# Redesigning a minibinder against ribosomal RNA small subunit methyltransferase D

Target sequence: MRIVGGEFRGRNLAAPKSNTIRPTTDRTRESLFNILAHAHPGLLDATRVLDLFAGTGAVGIEALSRGAKSALFVENSVEGRSLLWENIDALGLHGRARILRRDATDLGPASNIEPFDLVFADPPYGKGLGEKALFAAHAGGWLKPGAVAILEERADVEVMVDPVFKFIEERSFGDTKMYFLSYRPA

Starting binder sequence: DDGLRLEDLSPAERAEFREALRERLRASRGEFESDDEDIEEIVDSQERRGDGSRLTRRALRALRRRLAR

Predicted complex (target, then binder):
């Protein structure tokens, strides 16, 4: 598993030995960030990123590699946080990356944490977890108005987000679909 | 060289290896919102990853340099 572009292009990331953690493929990540670069120019520049189902951190780390200012990685599993820590350490991302041990679907209030401009939700498929996590991020004050949310789900699953998330576009990649949403509270 | 492997450590050397990992995790102030129990679970996870972990390989190299003295 490799970082595809930006500052850390070509660097290897630690990968799980089993299917317990589903990493985003290099091809899918490349496609996602090509869309961000061409259809949403400037979105990554100095942006604060929230990676709600971080796993190995591949998506949030790619964002950092491509110009994001900082990323908060939400990961509830020990294995995920272990891999995430290994990757953050190997790339020297101290000060730009924080790990939050939490269930993304039950974030609670953001409290002292400044809201984010870009949020990724790449949960286990077919369980409505992405929708729940985006709602929890809304309810807890984790997102700036106008934030862009990117939700990944299996292509044959219907996604129903809270109306505060306005549809921008969707893109299909084989058996997966990515929804690009604008956060418009109230 | 890479003659020292995690599986070859004595109990005392393994304890030293684990403490090195704890120290590195604790030094990541601001990157982790974790308690001591979470640190222990992460250290256990890294130990289970063995030589596939960059953190493990780094800690083993440091231990090897100390033992060679």
């Amino acid at each position: 598993m490799r970082i595809v572009g930006g500052e850390f292009r070509g660097r290897n990331l630690a990968a799980p030995k089993s299917n317990t953690i589903r990493p985003t493929t290099d091809r899918t990540r490349e496609s996602l960030f090509n869309i961000l670069a061409h259809a949403h120019p400037g979105l990554l520049d100095a942006t604060r990123v929230l990676d709600l189902f971080a796993g190995t951190g591949a998506v949030g780390i790619e964002a950092l590699s491509r110009g994001a200012k900082s990323a908060l990685f939400v990961e509830n599993s020990v294995e995920g946080r272990s891999l995430l820590w290994e990757n953050i350490d190997a790339l020297g991302l101290h000060g730009r990356a924080r790990i939050l041990r939490r269930d993304a679907t039950d974030l609670g209030p953001a409290s002292n944490i400044e809201p984010f401009d870009l949020v990724f939700a790449d949960p286990p498929y077919g369980k409505g977890l992405g929708e729940k996590a985006l709602f929890a991020a809304h309810a807890g004050g984790w997102l700036k108005p106008g934030a862009v949310a990117i939700l990944e789900e299996r292509a044959d699953v219907e996604v129903m987000v809270d109306p505060v998330f306005k549809f921008i576009e969707e893109r299909s990649f084989g058996d997966t679909k990515m929804y690009f949403l604008s956060y418009r509270p109230a | 060289d890479d003659g020292l492997r995690l599986e070859d450590l004595s109990p005392a050397e393994r304890a030293e290896f684990r403490e090195a990992l704890r120290e590195r995790l604790r030094a990541s102030r601001g990157e982790f919102e974790s308690d001591d129990e979470d640190i222990e679970e992460i250290v256990d996870s890294q130990e289970r990853r063995g030589d596939g972990s960059r953190l493990t390989r780094r800690a083993l190299r440091a231990l090897r340099r100390r033992l060679a003295r």

All structures and binding outcomes here are computed, and none has been tested by experiment.

## Trial 1: Ser28 to Tyr, Leu55 to His

This variant's predicted binding is on par with that of the starting binder, which remains the working design. Where Ser28 only grazes the target, Tyr28 rests against target Trp85 and hydrogen-bonds to Asp89, while His55 keeps leucine's partners. Elsewhere, the binder gains contacts with target His94 and Arg102 but loses a salt bridge to Asp89, so gains and losses may cancel.

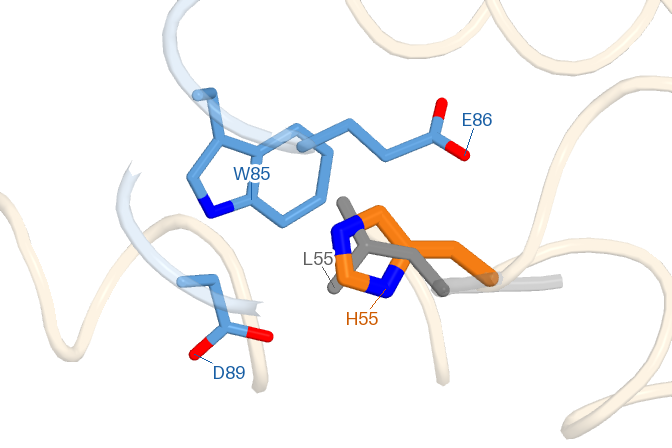
Leu55 to His beside target Trp85, Glu86 and Asp89, with the old side chain gray, the new one orange and target residues blue. These views use one predicted model apiece and draw its polar contacts as dashes; the description keeps to bonds found in a majority of the models.

## Trial 2: Phe32 to Tyr, Arg54 to Lys, Leu55 to Ile

The modeled grip is no tighter or looser than before, and the substitutions are dropped. Binder position 32 trades target Ile99 for Ile113, and Ile55 touches the same residues as leucine. Lys54 avoids arginine's close approach to the positively charged target Arg11 and bonds to the Asn12 backbone, but gives up Ala90.

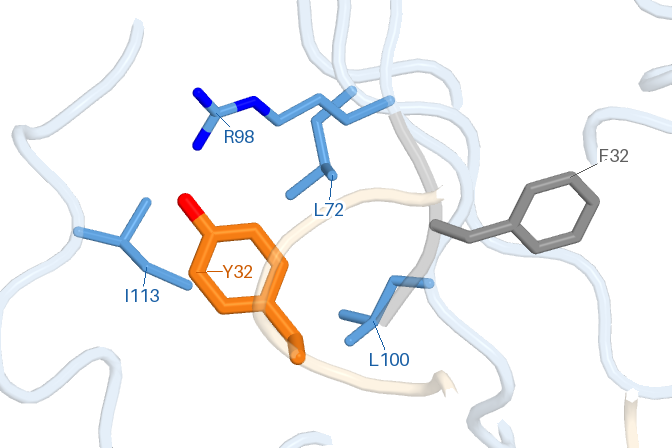
Phe32 to Tyr near target Leu100 and Ile113, with the old binder laid onto the new pose.

## Trial 3: Glu31 to Gln, Ile42 to Thr, Leu55 to Val

Predicted binding after these substitutions is worse than that of the working design, which stands. The original residues touch target His94, Ser82 and Trp85, among others. The variant cannot be placed reliably, so there are no new contacts to explain the loss.

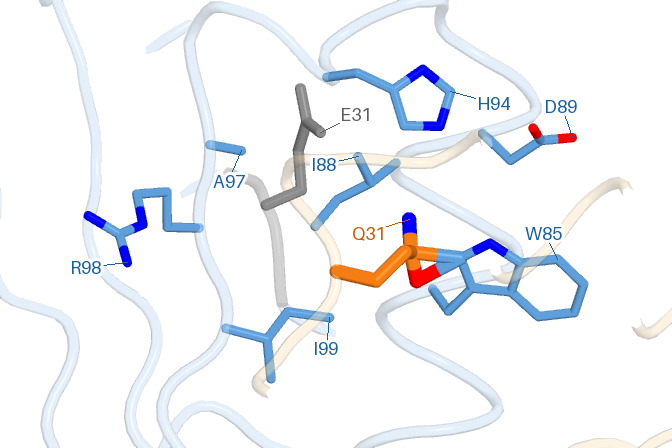
Glu31 to Gln with target Trp85, His94 and Ile99.

## Trial 4: Ile42 to Val, Arg54 to Leu, Arg58 to Tyr

This variant is predicted to be a weaker binder and is set aside. Val42 still touches target Ser82 and adds Trp85, but Leu54 loses target Ala90, and Tyr58 cannot replace arginine's salt bridge to target Asp89. Removing two positive charges near an acidic stretch may be the cost, though neither removal is tested alone.

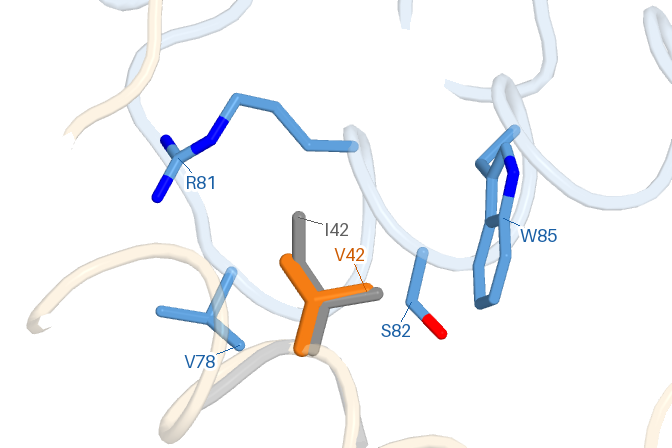
Ile42 to Val with target Val78, Arg81, Ser82 and Trp85.

## Trial 5: Glu31 to Phe

Glu31 to Phe likely favors complex formation, according to the model, and enters the working design. Glutamate touches target His94 and bonds to the Gly95 backbone. Phenylalanine gives up that bond but nestles among target Trp85, Ile88, His94 and Ile99, keeping the backbone hydrogen bond to Ile99. This largely nonpolar patch probably suits an aromatic ring better than a carboxylate, which is costly to strip of water. Binder Ser28 also gains a hydrogen bond to target Trp85.

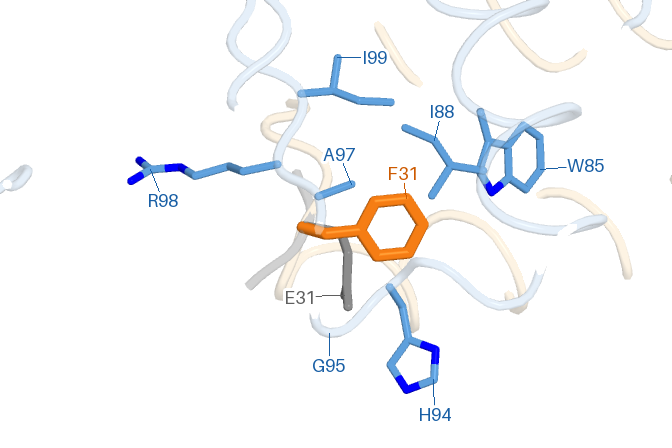
Glu31 to Phe among target Trp85, Ile88, His94 and Ile99.

## Trial 6: Ser28 to Glu, Phe31 to Glu, Ser34 to Ile

According to the prediction, this set makes the binder far worse at holding the target, so it is discarded. No dependable pose emerges. Losing the Phe31 ring is a plausible cause, but Ser28, which bonds to target Trp85, changes too, as does Ser34, which has no stable target partner.

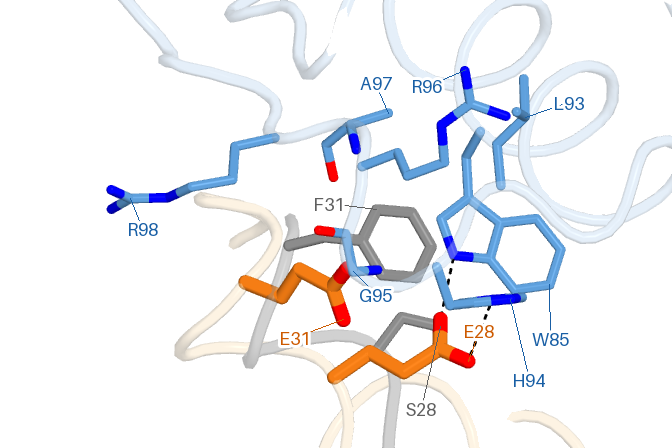
Phe31 to Glu and Ser28 to Glu near target Trp85, His94 and Arg98.

## Trial 7: Glu41 to Val

The valine variant's computed binding is weaker than that of the working design, so Glu41 stays. Both side chains lie against target Val78, leaving the result unexplained by contacts. Valine branches at its beta carbon and may sit less comfortably in the binder's second helix.

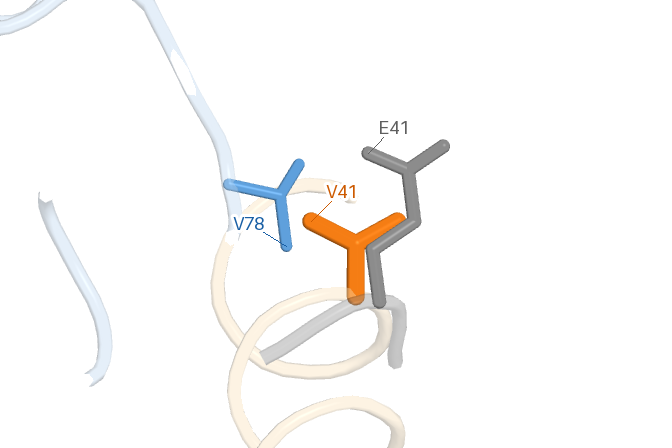
Glu41 to Val beside target Val78.

## Trial 8: Phe31 to Glu, Asp38 to Glu

The predicted grip is looser than before, and neither substitution is kept. Glu31 merely brushes target Arg98, losing the ring's packing and the backbone bond to target Ile99. Asp38 forms salt bridges with target Arg81 and Arg101, whereas the longer Glu38 keeps only the first. Either change could contribute.

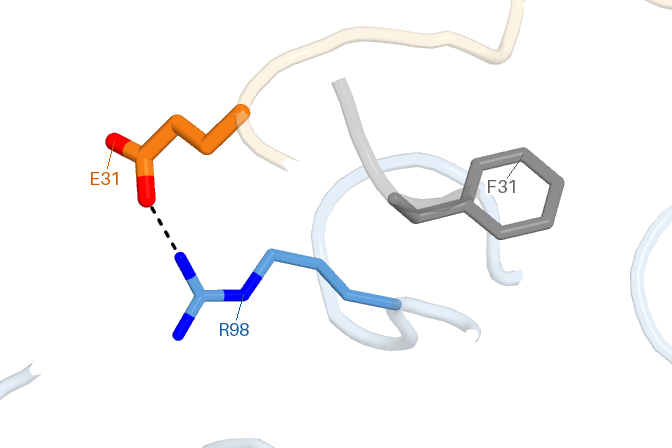
Phe31 to Glu near target Arg98, with the old binder laid onto the new pose.

## Trial 9: Arg24 to Glu, Ile42 to Pro, Arg49 to Gly

Modeled binding after these substitutions is far worse, and the working design stands. The variant has no trustworthy pose, but chemistry suggests reasons. Binder Arg24 and Arg49 normally pair with target Asp89 and Glu86, and here one charge is reversed and the other removed. Proline and glycine may also destabilize the binder's second helix.

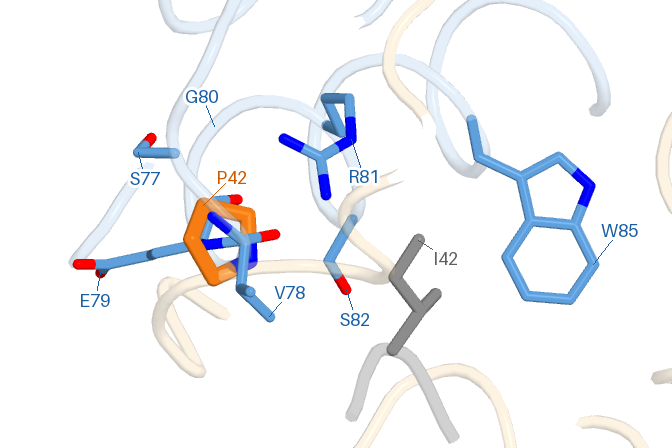
Ile42 to Pro near target Arg81, Ser82 and Trp85, with the variant laid onto the earlier pose.

## Trial 10: Leu55 to Asn

The asparagine variant is about the same as the working design in predicted binding, so leucine stays. Asn55 keeps contact with target Trp85 and lets go of Glu86, suggesting that this position does not strictly need a hydrophobic side chain.

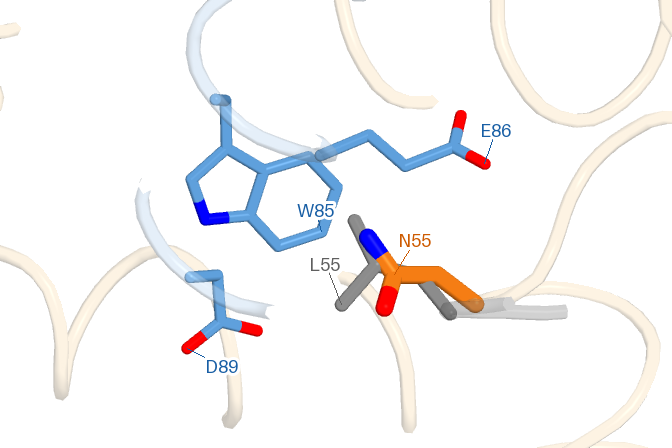
Leu55 to Asn with target Trp85, Glu86 and Asp89.

## Trial 11: Ser28 to Gln, Leu55 to Phe

This pair is expected to favor complex formation, and both are carried forward. Ser28 hydrogen-bonds only to target Trp85, while Gln28 also reaches target Asp89 and His94, plausibly because its longer side chain ends in an amide that both donates and accepts bonds. Phe55 adds target Asp89 to leucine's contacts with Trp85 and Glu86. The two contributions cannot be separated.

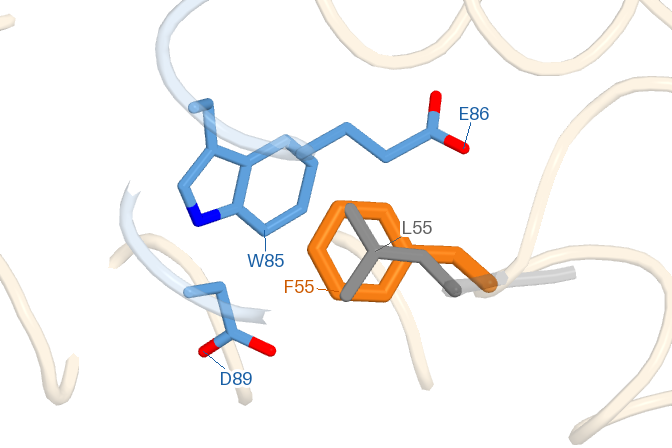
Leu55 to Phe with target Trp85, Glu86 and Asp89.

## Trial 12: Phe31 to Ala

By the prediction, alanine makes the binder far worse at holding the target, so Phe31 stays. Ala31 retains target His94 and the backbone bond to Ile99, but loses the packing against Trp85, Ile88, Ala97 and Ile99. Binder Ile42 and Ser45 lose contacts as well. Since the backbone bond survives, the side chain's bulk appears to be what matters.

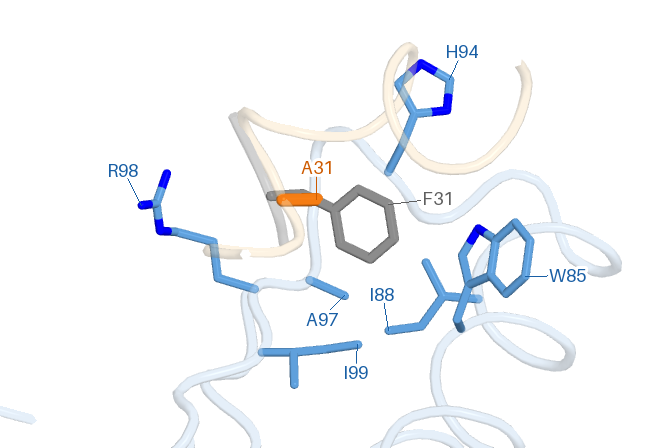
Phe31 to Ala among target Trp85, Ile88, His94 and Ile99.

## Trial 13: Gly30 to Pro, Phe32 to Val, Phe55 to Leu

This variant's predicted binding is stronger, and it becomes the working design. Unlike Gly30, which has no lasting contact, Pro30 leans on target Trp85 and forms a backbone bond with Ile99. Val32 exchanges phenylalanine's packing on target Arg81, Trp85 and Ile99 for Arg98 and Leu100, and also bonds to the Ile99 backbone. Binder Phe31 shifts from target Ile88 and His94 toward Arg81, while Leu55 keeps the same partners as Phe55.

A stiffer loop paired along the target's strand could explain the gain, although no substitution is isolated.

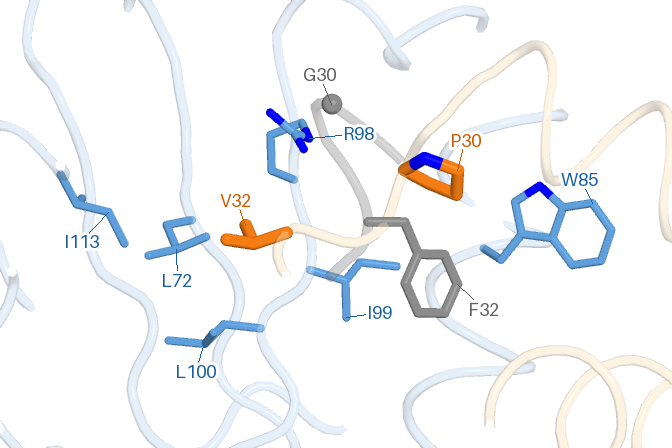
Phe32 to Val and Gly30 to Pro near target Trp85, Arg98, Ile99 and Leu100, with the old binder laid onto the new pose.

## Trial 14: Arg48 to Glu

In the model, Arg48 to Glu leaves complex formation essentially unaffected, and it is not adopted. Arginine hardly reaches target Lys17, and glutamate bonds to it only through the backbone, which may explain why reversing the charge matters so little.

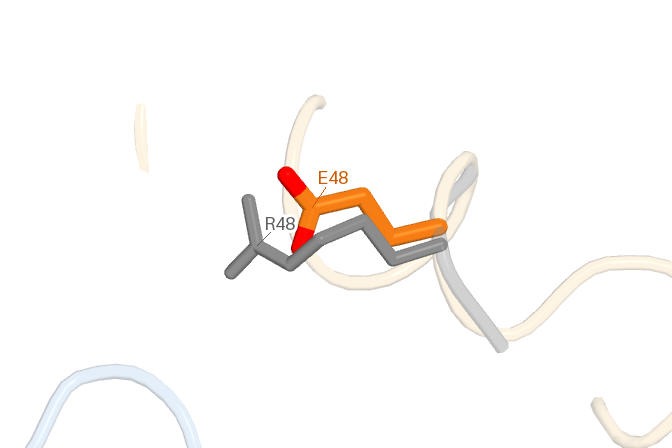
Arg48 to Glu, with no target residue close enough to be drawn.

## Trial 15: Arg5 to Ser, Gln28 to Arg

The computed grip is looser than before, so both are dropped. Arg28 touches target His94 but lacks glutamine's hydrogen bonds to Trp85 and Asp89. Binder Arg24 also leaves target Trp85, though binder Arg58 gains a salt bridge to target Asp89. Position 5 makes no steady contact in either form, so position 28 is the likelier cause.

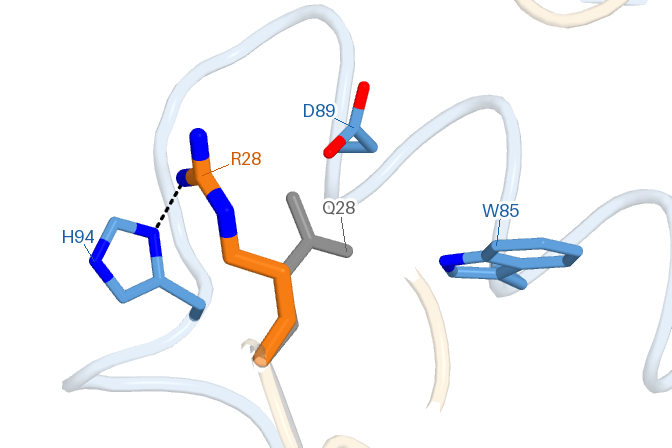
Gln28 to Arg with target Trp85, Asp89 and His94.

## Trial 16: Ile42 to His

Predicted binding after this substitution is far worse, and Ile42 stays. Histidine keeps target Arg81 and Trp85 but loses Ser82, and binder Gln46 loses hydrogen bonds to target Ser82 and Glu86. The flat, polar ring probably fits poorly between the helices and disturbs its neighbors.

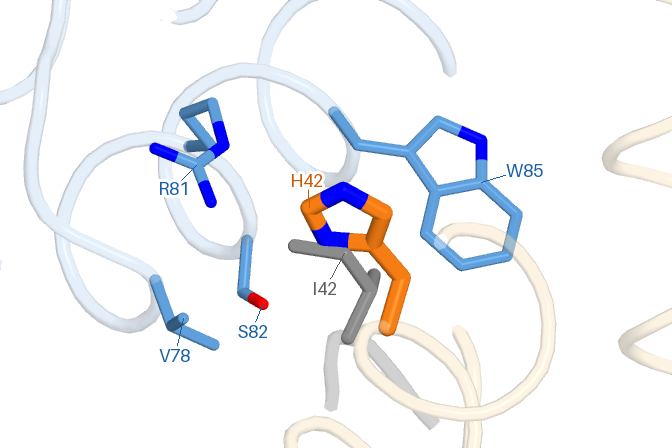
Ile42 to His with target Val78, Arg81, Ser82 and Trp85.

## Trial 17: Glu41 to Ile

The isoleucine variant is predicted to be a far weaker binder and is discarded. Glu41 rests against target Val78, but the variant's placement is too uncertain to compare. As with valine, beta branching in a helix or the loss of negative charge may be responsible.

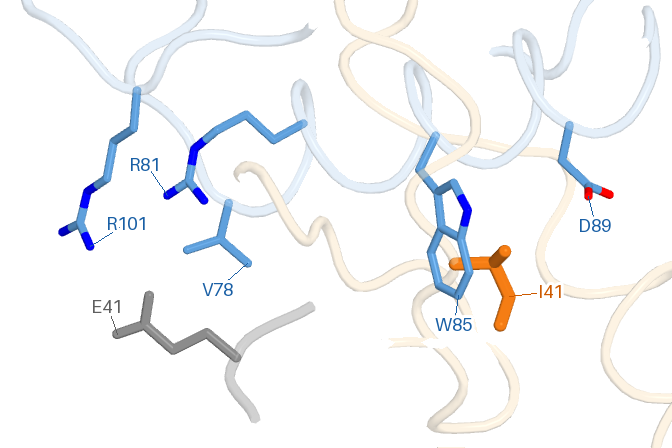
Glu41 to Ile with target Val78, Arg81 and Arg101, the variant laid onto the earlier pose.

## Trial 18: Ala12 to Glu, Gln28 to Tyr, Glu33 to Asp

These substitutions are expected to disfavor complex formation and are not kept. Tyr28 retains target His94 but loses glutamine's bonds to Trp85 and Asp89. The shorter Asp33 holds the salt bridge to target Arg102 but no longer touches Leu100. Either loss could matter, while binder position 12 has no stable target contact before or after.

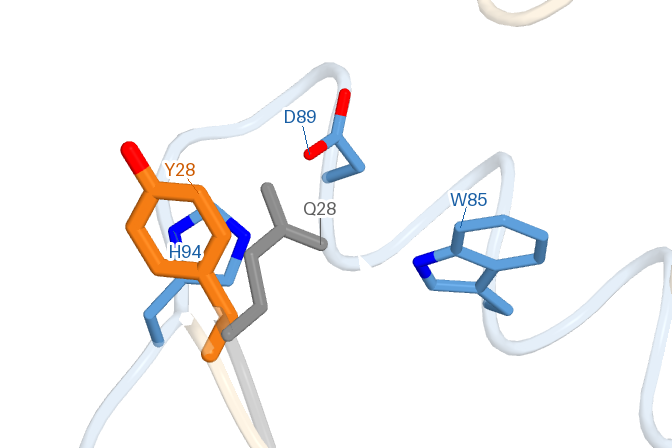
Gln28 to Tyr with target Trp85, Asp89 and His94.

## The resulting design

The best design comes from trial 13, and its predicted binding is far better than the starting binder's, with a confidently modeled interface. It carries Ser28 to Gln, Gly30 to Pro, Glu31 to Phe and Phe32 to Val.

Final sequence: DDGLRLEDLSPAERAEFREALRERLRAQRPFVESDDEDIEEIVDSQERRGDGSRLTRRALRALRRRLAR

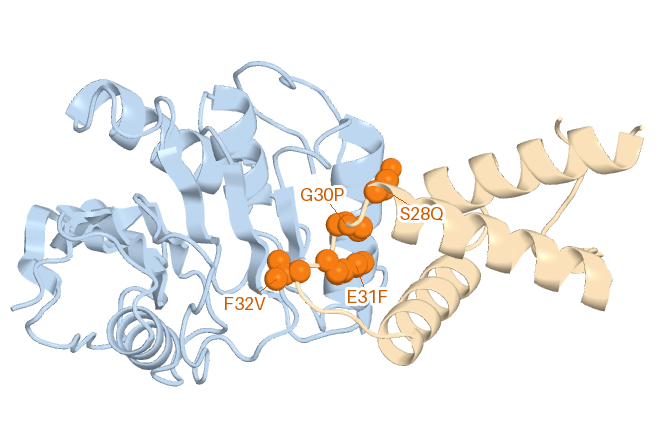
The final complex, with the target pale blue, the binder pale orange and side chains that differ from the start as orange spheres.

## What this target wants from a binder

The predictions favor surrounding target Trp85 with nonpolar groups while pairing a loop with the target's strand at Ile99. The clearest preference is for a large hydrophobic ring at binder position 31, where phenylalanine beats glutamate and alanine. Flanking Pro30 and Val32, and a hydrogen-bonding glutamine at 28, are also favored, though only tested in combinations. A branched aliphatic residue, isoleucine, suits position 42 against target Arg81, Ser82 and Trp85.

Around this core, the favored design matches charges: binder Arg24 and Arg49 meet target Asp89 and Glu86, and binder Glu33 and Asp38 meet target Arg102 and Arg101. Binder Ser45 and Gln46 supply hydrogen bonds to target Ser82. Binder positions 48 and 55 appear more forgiving.

On the binder, the predictions argue against alanine or glutamate at 31, valine or isoleucine at 41, and histidine at 42. Less directly, they discourage replacing Gln28 with arginine or tyrosine, removing the salt-bridging arginines, or putting helix breakers in the second helix.